Designing an antibody Fv against a Bacteroidota arsenate reductase

The target is arsenate reductase (glutaredoxin) from Bacteroidota: MTGIIIYHNGECSKCRGALEILQEKGIPHDVRWYLSDPLSEHELRALLDKLKMKPSDIIRKGEPVYKDQYEGKELSEEEWLQALLDNPILMERPIVEKGEVAIVARPPEKVLEMI

The starting Fv has a heavy chain (HC) and a light chain (LC), each numbered sequentially: VH: EVQLVESGGGLIQPGGSLRLSCAASGLIIRFKDISWVRQAPGKGLEWVSVITFEGGTYYADSVKGRFTISRDNSKNTLYLQMNSLRAEDTAVYYCARLMGIDHSWGQGTLVTVSS VL: DIQMTQSPSSLSASVGDRVTITCQASQDIDDDLNWYQQKPGKAPKLLIYDADKLYTGVPSRFSGSGSGTDFTFTISSLQPEDIATYYCQQYESRPYTFGQGTRLEIK

All structures and binding changes here come from computational prediction, not measurement.

We begin with HC D33L + LC D30Y + LC D50N. All three aspartates form salt bridges: HC Asp33 with the target's Arg16, LC Asp30 with its Arg60, Arg93 and Arg106, and LC Asp50 with its Lys14. This design is predicted to bind far worse than the start. It yields no reliable pose, so we cannot read new contacts, but removing so much negative charge opposite basic residues is a plausible cause.

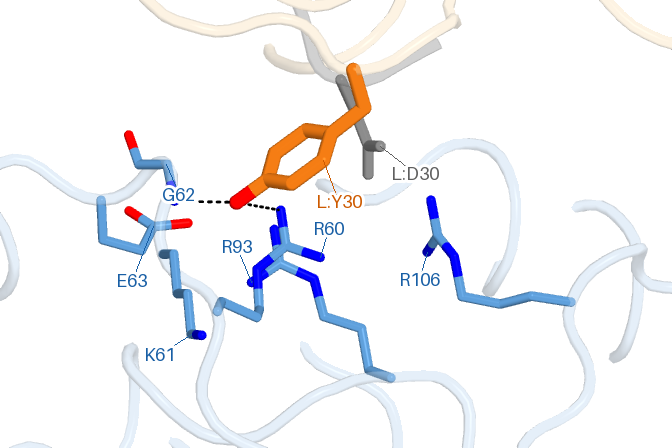
LC D30Y near target Arg60, Arg93 and Arg106, with the old side chain gray, the new one orange and target residues blue. The close-ups each come from a single predicted structure, whose polar contacts are dashed; the text counts only contacts that most of the models share.

From the start again, we take HC I101L + LC K53Y. HC Ile101 only grazes the target's Glu109, and LC Lys53 has no stable contact. The modelled interface improves, making this the best design so far. HC Leu101 rests against target Ile21 and Glu109, LC Tyr53 lies on Pro107, and LC Tyr49 gains a hydrogen bond to Glu109. The added packing probably helps, though we cannot divide the credit.

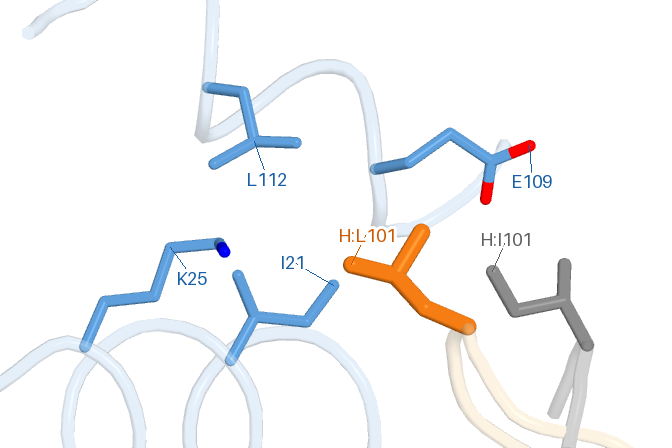
HC I101L with target Ile21 and Glu109.

On that background comes HC D33E + LC Y91H + LC R94F. HC Asp33 pairs with target Arg16 but sits near the like-charged Glu20, LC Tyr91 leans on Ser13, and LC Arg94 brings positive charge close to Arg16. The predicted effect is positive, and we carry all three forward. HC Glu33 keeps the salt bridge, LC His91 hydrogen-bonds to Ser13, and LC Phe94 packs against Arg16, which also gains a hydrogen bond from LC Tyr96. Trading repulsion for packing around that arginine is one likely contribution.

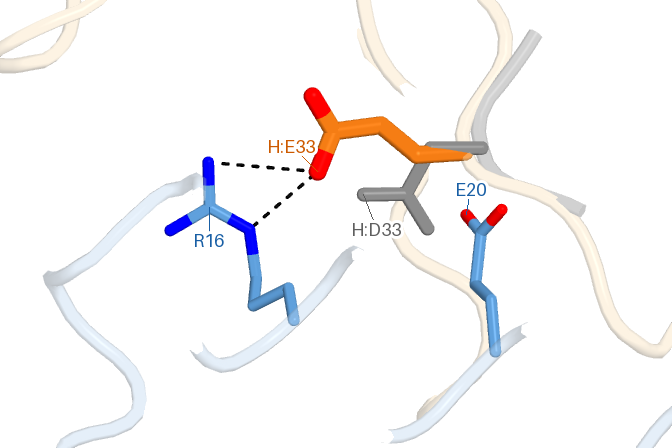
HC D33E with target Arg16 and Glu20.

Next is HC I29L + HC F53T. HC Ile29 makes no lasting contact, while HC Phe53 covers target Arg16, Leu19, Glu20 and Gln23. Predicted binding is about level with the best design so far, which we keep. HC Leu29 stays out of contact and HC Thr53 touches only Glu20, so the ring may contribute less than its footprint suggests.

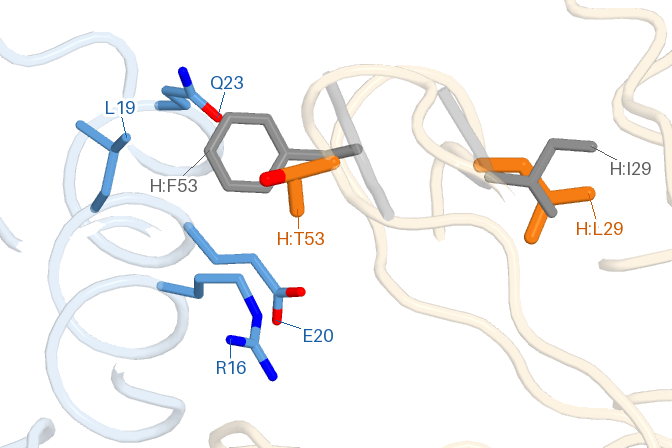
HC F53T + HC I29L with target Arg16, Leu19, Glu20 and Gln23.

HC F53N + LC D30E replaces that same ring, along with the aspartate now bridging target Arg60 and Arg106. The predicted effect is neutral, and neither is retained. HC Asn53 hydrogen-bonds to the backbone of target Arg16, and LC Glu30 reaches Arg93 as well. Either acid seems to suit this basic cluster.

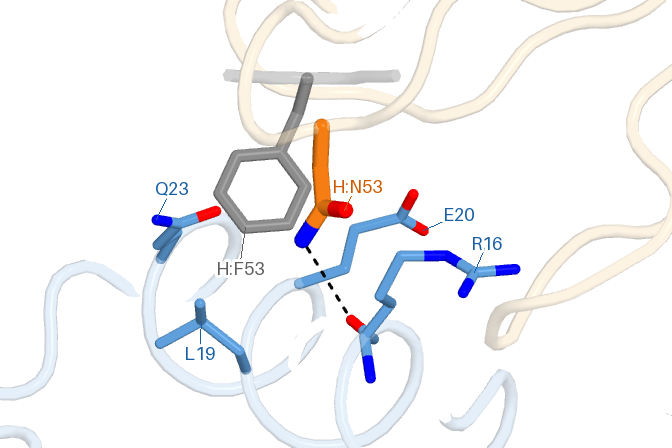
HC F53N with target Arg16 and Glu20.

Consider HC I34M + HC E54D. HC Ile34 is out of contact, and HC Glu54 just brushes target Leu19 and Trp33. The modelled interface is about as good as before, so we stay put. Neither new side chain engages the target, and presumably little was at stake.

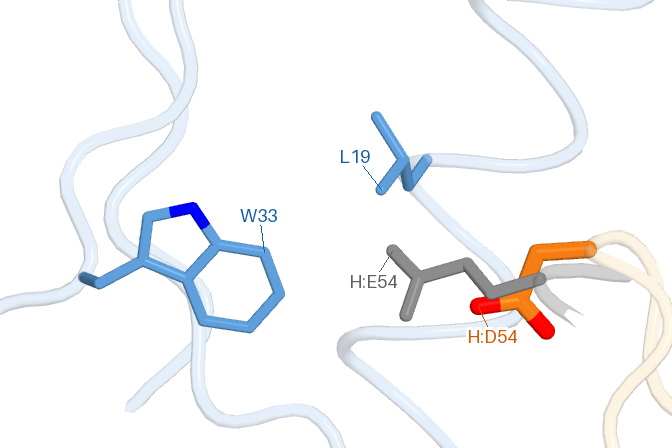
HC E54D with target Leu19 and Trp33.

Now take LC D50E + LC Y53V + LC F94M. The existing residues contact target Lys14, Pro107 and Arg16, respectively. This design is predicted to bind more weakly, and we set it aside. LC Glu50 preserves the salt bridge, but LC Val53 loses the proline and LC Met94 hardly reaches the arginine. The missing aromatic faces are the likelier explanation.

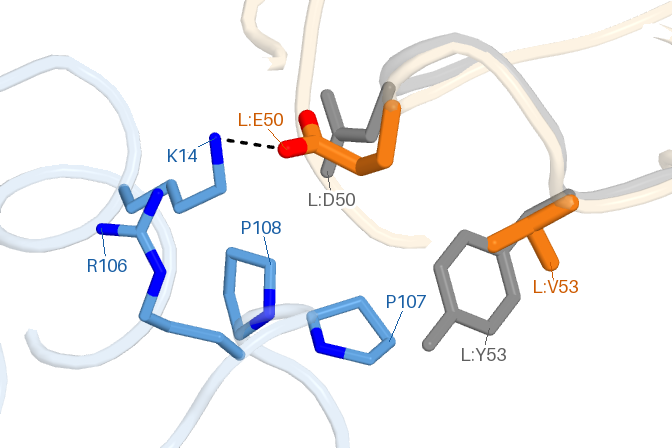
LC D50E + LC Y53V with target Lys14 and Pro107.

In HC L101Q + LC D32L, we replace the leucine on target Ile21 and Glu109 and an aspartate paired with Lys14. Against the best design so far, the modelled interface deteriorates. HC Gln101 keeps only Glu109, LC Leu32 touches Lys14 without balancing its charge, and LC Tyr49 lets go of Glu109. Any of these losses could matter.

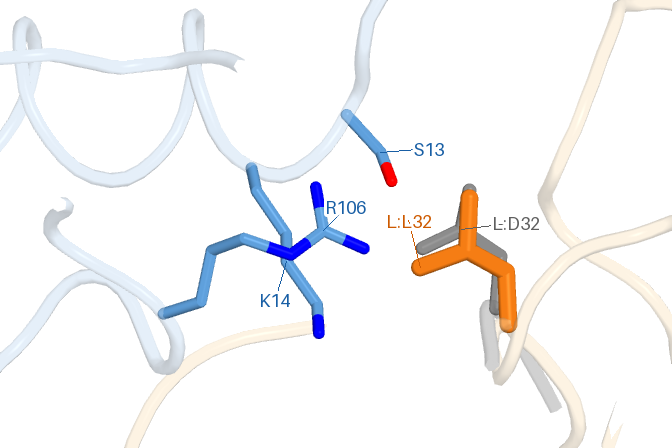
LC D32L with target Ser13, Lys14 and Arg106.

We turn to LC D30Y + LC D31E + LC Y96I. LC Asp30 bridges target Arg60 and Arg106, LC Asp31 bridges Lys14 and Arg106, and LC Tyr96 hydrogen-bonds to Arg16. The predicted effect is negative, so these are dropped. LC Glu31 keeps its partners, LC Ile96 loses contact, and LC Tyr30 packs against target Arg60 and Gly62 while hydrogen-bonding to Glu63. Those new contacts may be poor compensation for the lost charge.

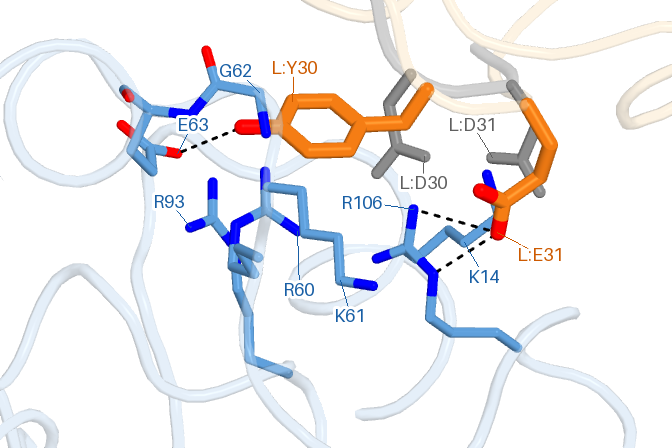
LC D30Y + LC D31E with target Lys14, Arg60, Glu63 and Arg106.

HC F53I + HC E54D + HC G56S alters the ring over target Arg16 through Gln23, the glutamate skimming Leu19 and Trp33, and a glycine without contacts. Predicted binding hardly moves, and the best design so far stands. HC Ile53 packs against Leu19 and Glu20, while the other two stay clear. This stretch of the loop appears tolerant.

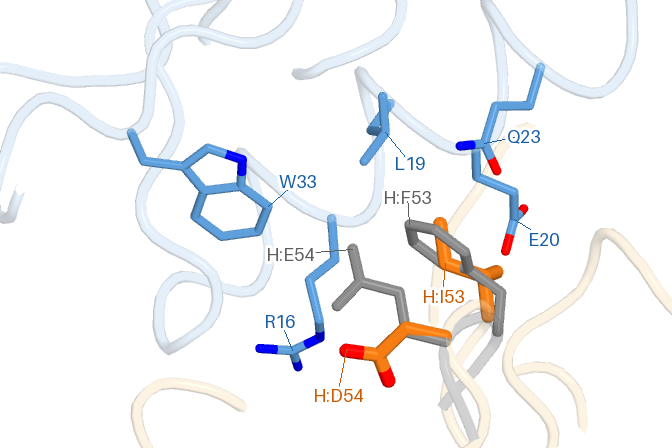
HC F53I + HC E54D with target Leu19, Glu20 and Trp33.

Then we have HC F31S + LC Y49L. HC Phe31 lightly touches target Glu20 and Gln23. LC Tyr49, a framework residue, packs against Pro107 and Glu109 and hydrogen-bonds to the latter. The design is predicted to bind far worse and is discarded. HC Ser31 remains marginal, while LC Leu49 loses the target altogether. Leucine has neither the ring nor the hydroxyl, which makes it the main suspect, though it is not tested alone.

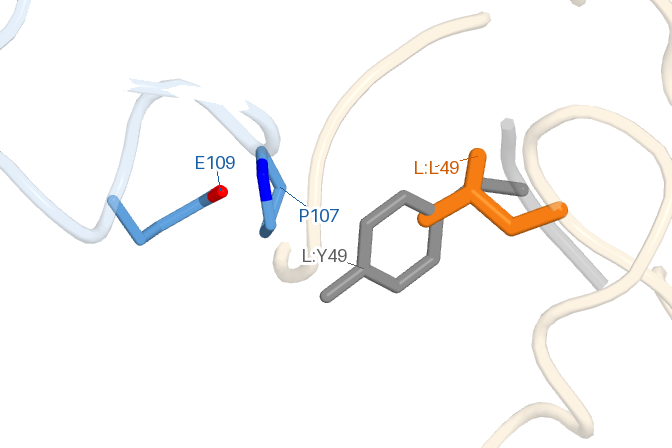
LC Y49L with target Pro107 and Glu109.

With HC F53L + LC Y96S, we change two aromatic residues that both contact target Arg16. The predicted effect is negligible, and we adopt neither. HC Leu53 keeps most of the ring's contacts, but LC Ser96 makes none. The tyrosine's hydrogen bond looks dispensable, which points further toward LC D30Y in the earlier design that changed both positions.

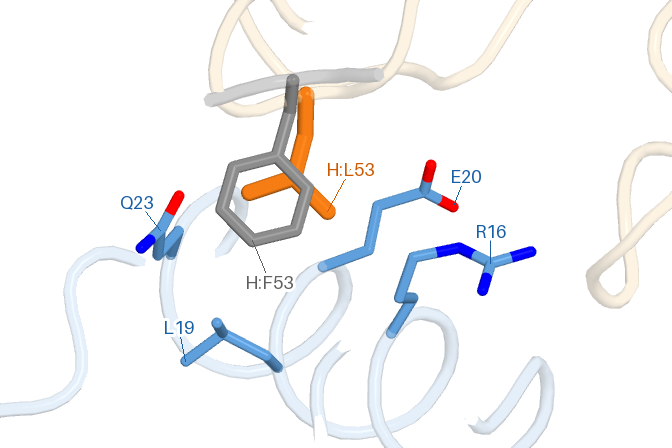
HC F53L with target Arg16, Leu19 and Glu20.

Next comes HC I34M + HC T52L + HC F53T. HC Ile34 has no contact, HC Thr52 scarcely meets target Arg16, and HC Phe53 spans Arg16 through Gln23. This design is predicted to bind more tightly and becomes the best design so far. HC Leu52 packs against Arg16, HC Thr53 touches Glu20, HC Met34 remains apart, and HC Phe31 settles onto Gln23 and Glu24. The other two substitutions appeared in neutral designs, so the leucine may be responsible, although the combination could matter.

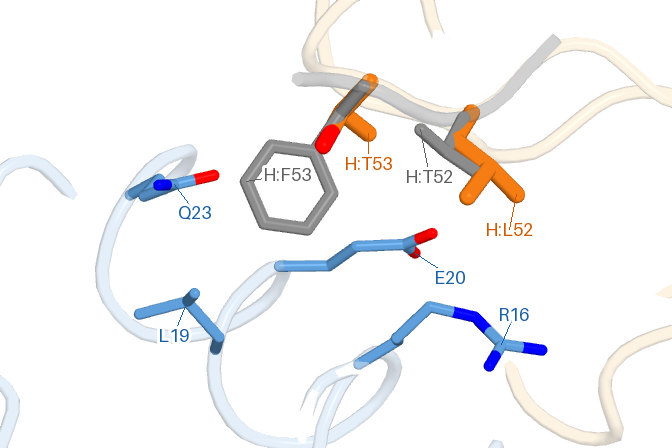
HC F53T + HC T52L with target Arg16 and Glu20.

From there we try HC F31H + HC D102K + LC F94I. HC Phe31 lies on target Gln23 and Glu24, HC Asp102 has no persistent contact, and LC Phe94 covers Arg16. The modelled interface deteriorates, and we step back. HC His31 and LC Ile94 make only glancing contact, and HC Lys102 finds no partner. Reduced packing at both phenylalanine sites is a reasonable explanation.

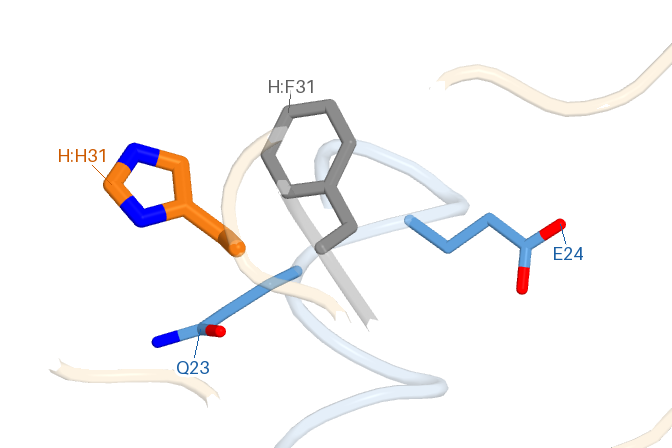
HC F31H with target Gln23 and Glu24.

HC F31M + HC R97G + LC D32L replaces the ring on target Gln23 and Glu24, an arginine paired with Glu20, and an aspartate paired with Lys14. Predicted binding is weaker, so none is kept. HC Met31 retains only Glu24, HC Gly97 loses contact, and LC Leu32 merely packs against Lys14. HC Lys32 picks up Glu20, apparently without making up for the lost salt bridges and packing.

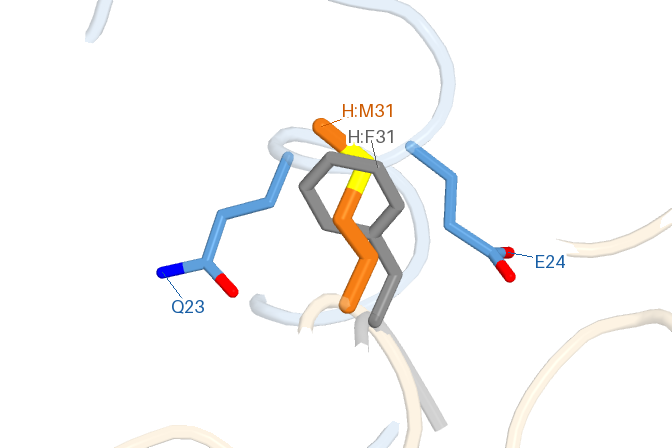
HC F31M with target Gln23 and Glu24.

In HC I28E + LC E92D, the isoleucine has no regular contact and the glutamate only skims target Glu11. The predicted effect is essentially nil, leaving the best design so far in place. The replacements are just as peripheral, which probably explains it.

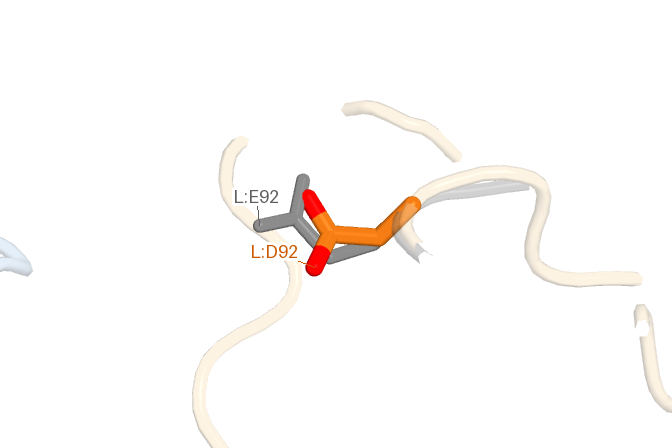
LC E92D, with no target residue close enough to draw.

The best design overall carries HC D33E + HC I34M + HC T52L + HC F53T + HC I101L + LC K53Y + LC Y91H + LC R94F. It has a confidently modelled interface and is predicted to bind far better than the start.

Its sequence is: VH: EVQLVESGGGLIQPGGSLRLSCAASGLIIRFKEMSWVRQAPGKGLEWVSVILTEGGTYYADSVKGRFTISRDNSKNTLYLQMNSLRAEDTAVYYCARLMGLDHSWGQGTLVTVSS VL: DIQMTQSPSSLSASVGDRVTITCQASQDIDDDLNWYQQKPGKAPKLLIYDADYLYTGVPSRFSGSGSGTDFTFTISSLQPEDIATYYCQQHESFPYTFGQGTRLEIK

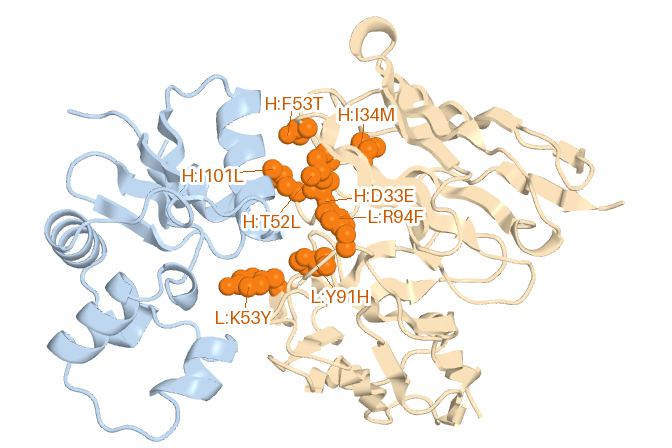
The final complex, with the target pale blue, the binder pale orange and side chains that differ from the start as orange spheres.

So what does this target want? The predictions favor acids at LC 30, 31, 32 and 50, facing its Lys14, Arg60, Arg93 and Arg106. Around its Arg16, they favor an acid at HC 33, with leucine at HC 52 and phenylalanine at LC 94 for packing. Its Pro107 and Glu109 patch suits tyrosines at LC 49 and 53, and its Ser13 suits a hydrogen-bonding histidine at LC 91. Along its Glu20 to Glu24 stretch, they favor keeping HC Arg97, HC Lys32 and HC Phe31. Leucine at HC 101 belongs to the favored set, though its contacts do not persist in the final model, and HC 53 accepts varied side chains.

Since the substitutions came in groups, these preferences are inferences. The predictions argue against neutralizing the acids, placing positive charge beside the target's Arg16, or giving up the aromatic rings at HC 31 and LC 49, 53 and 94.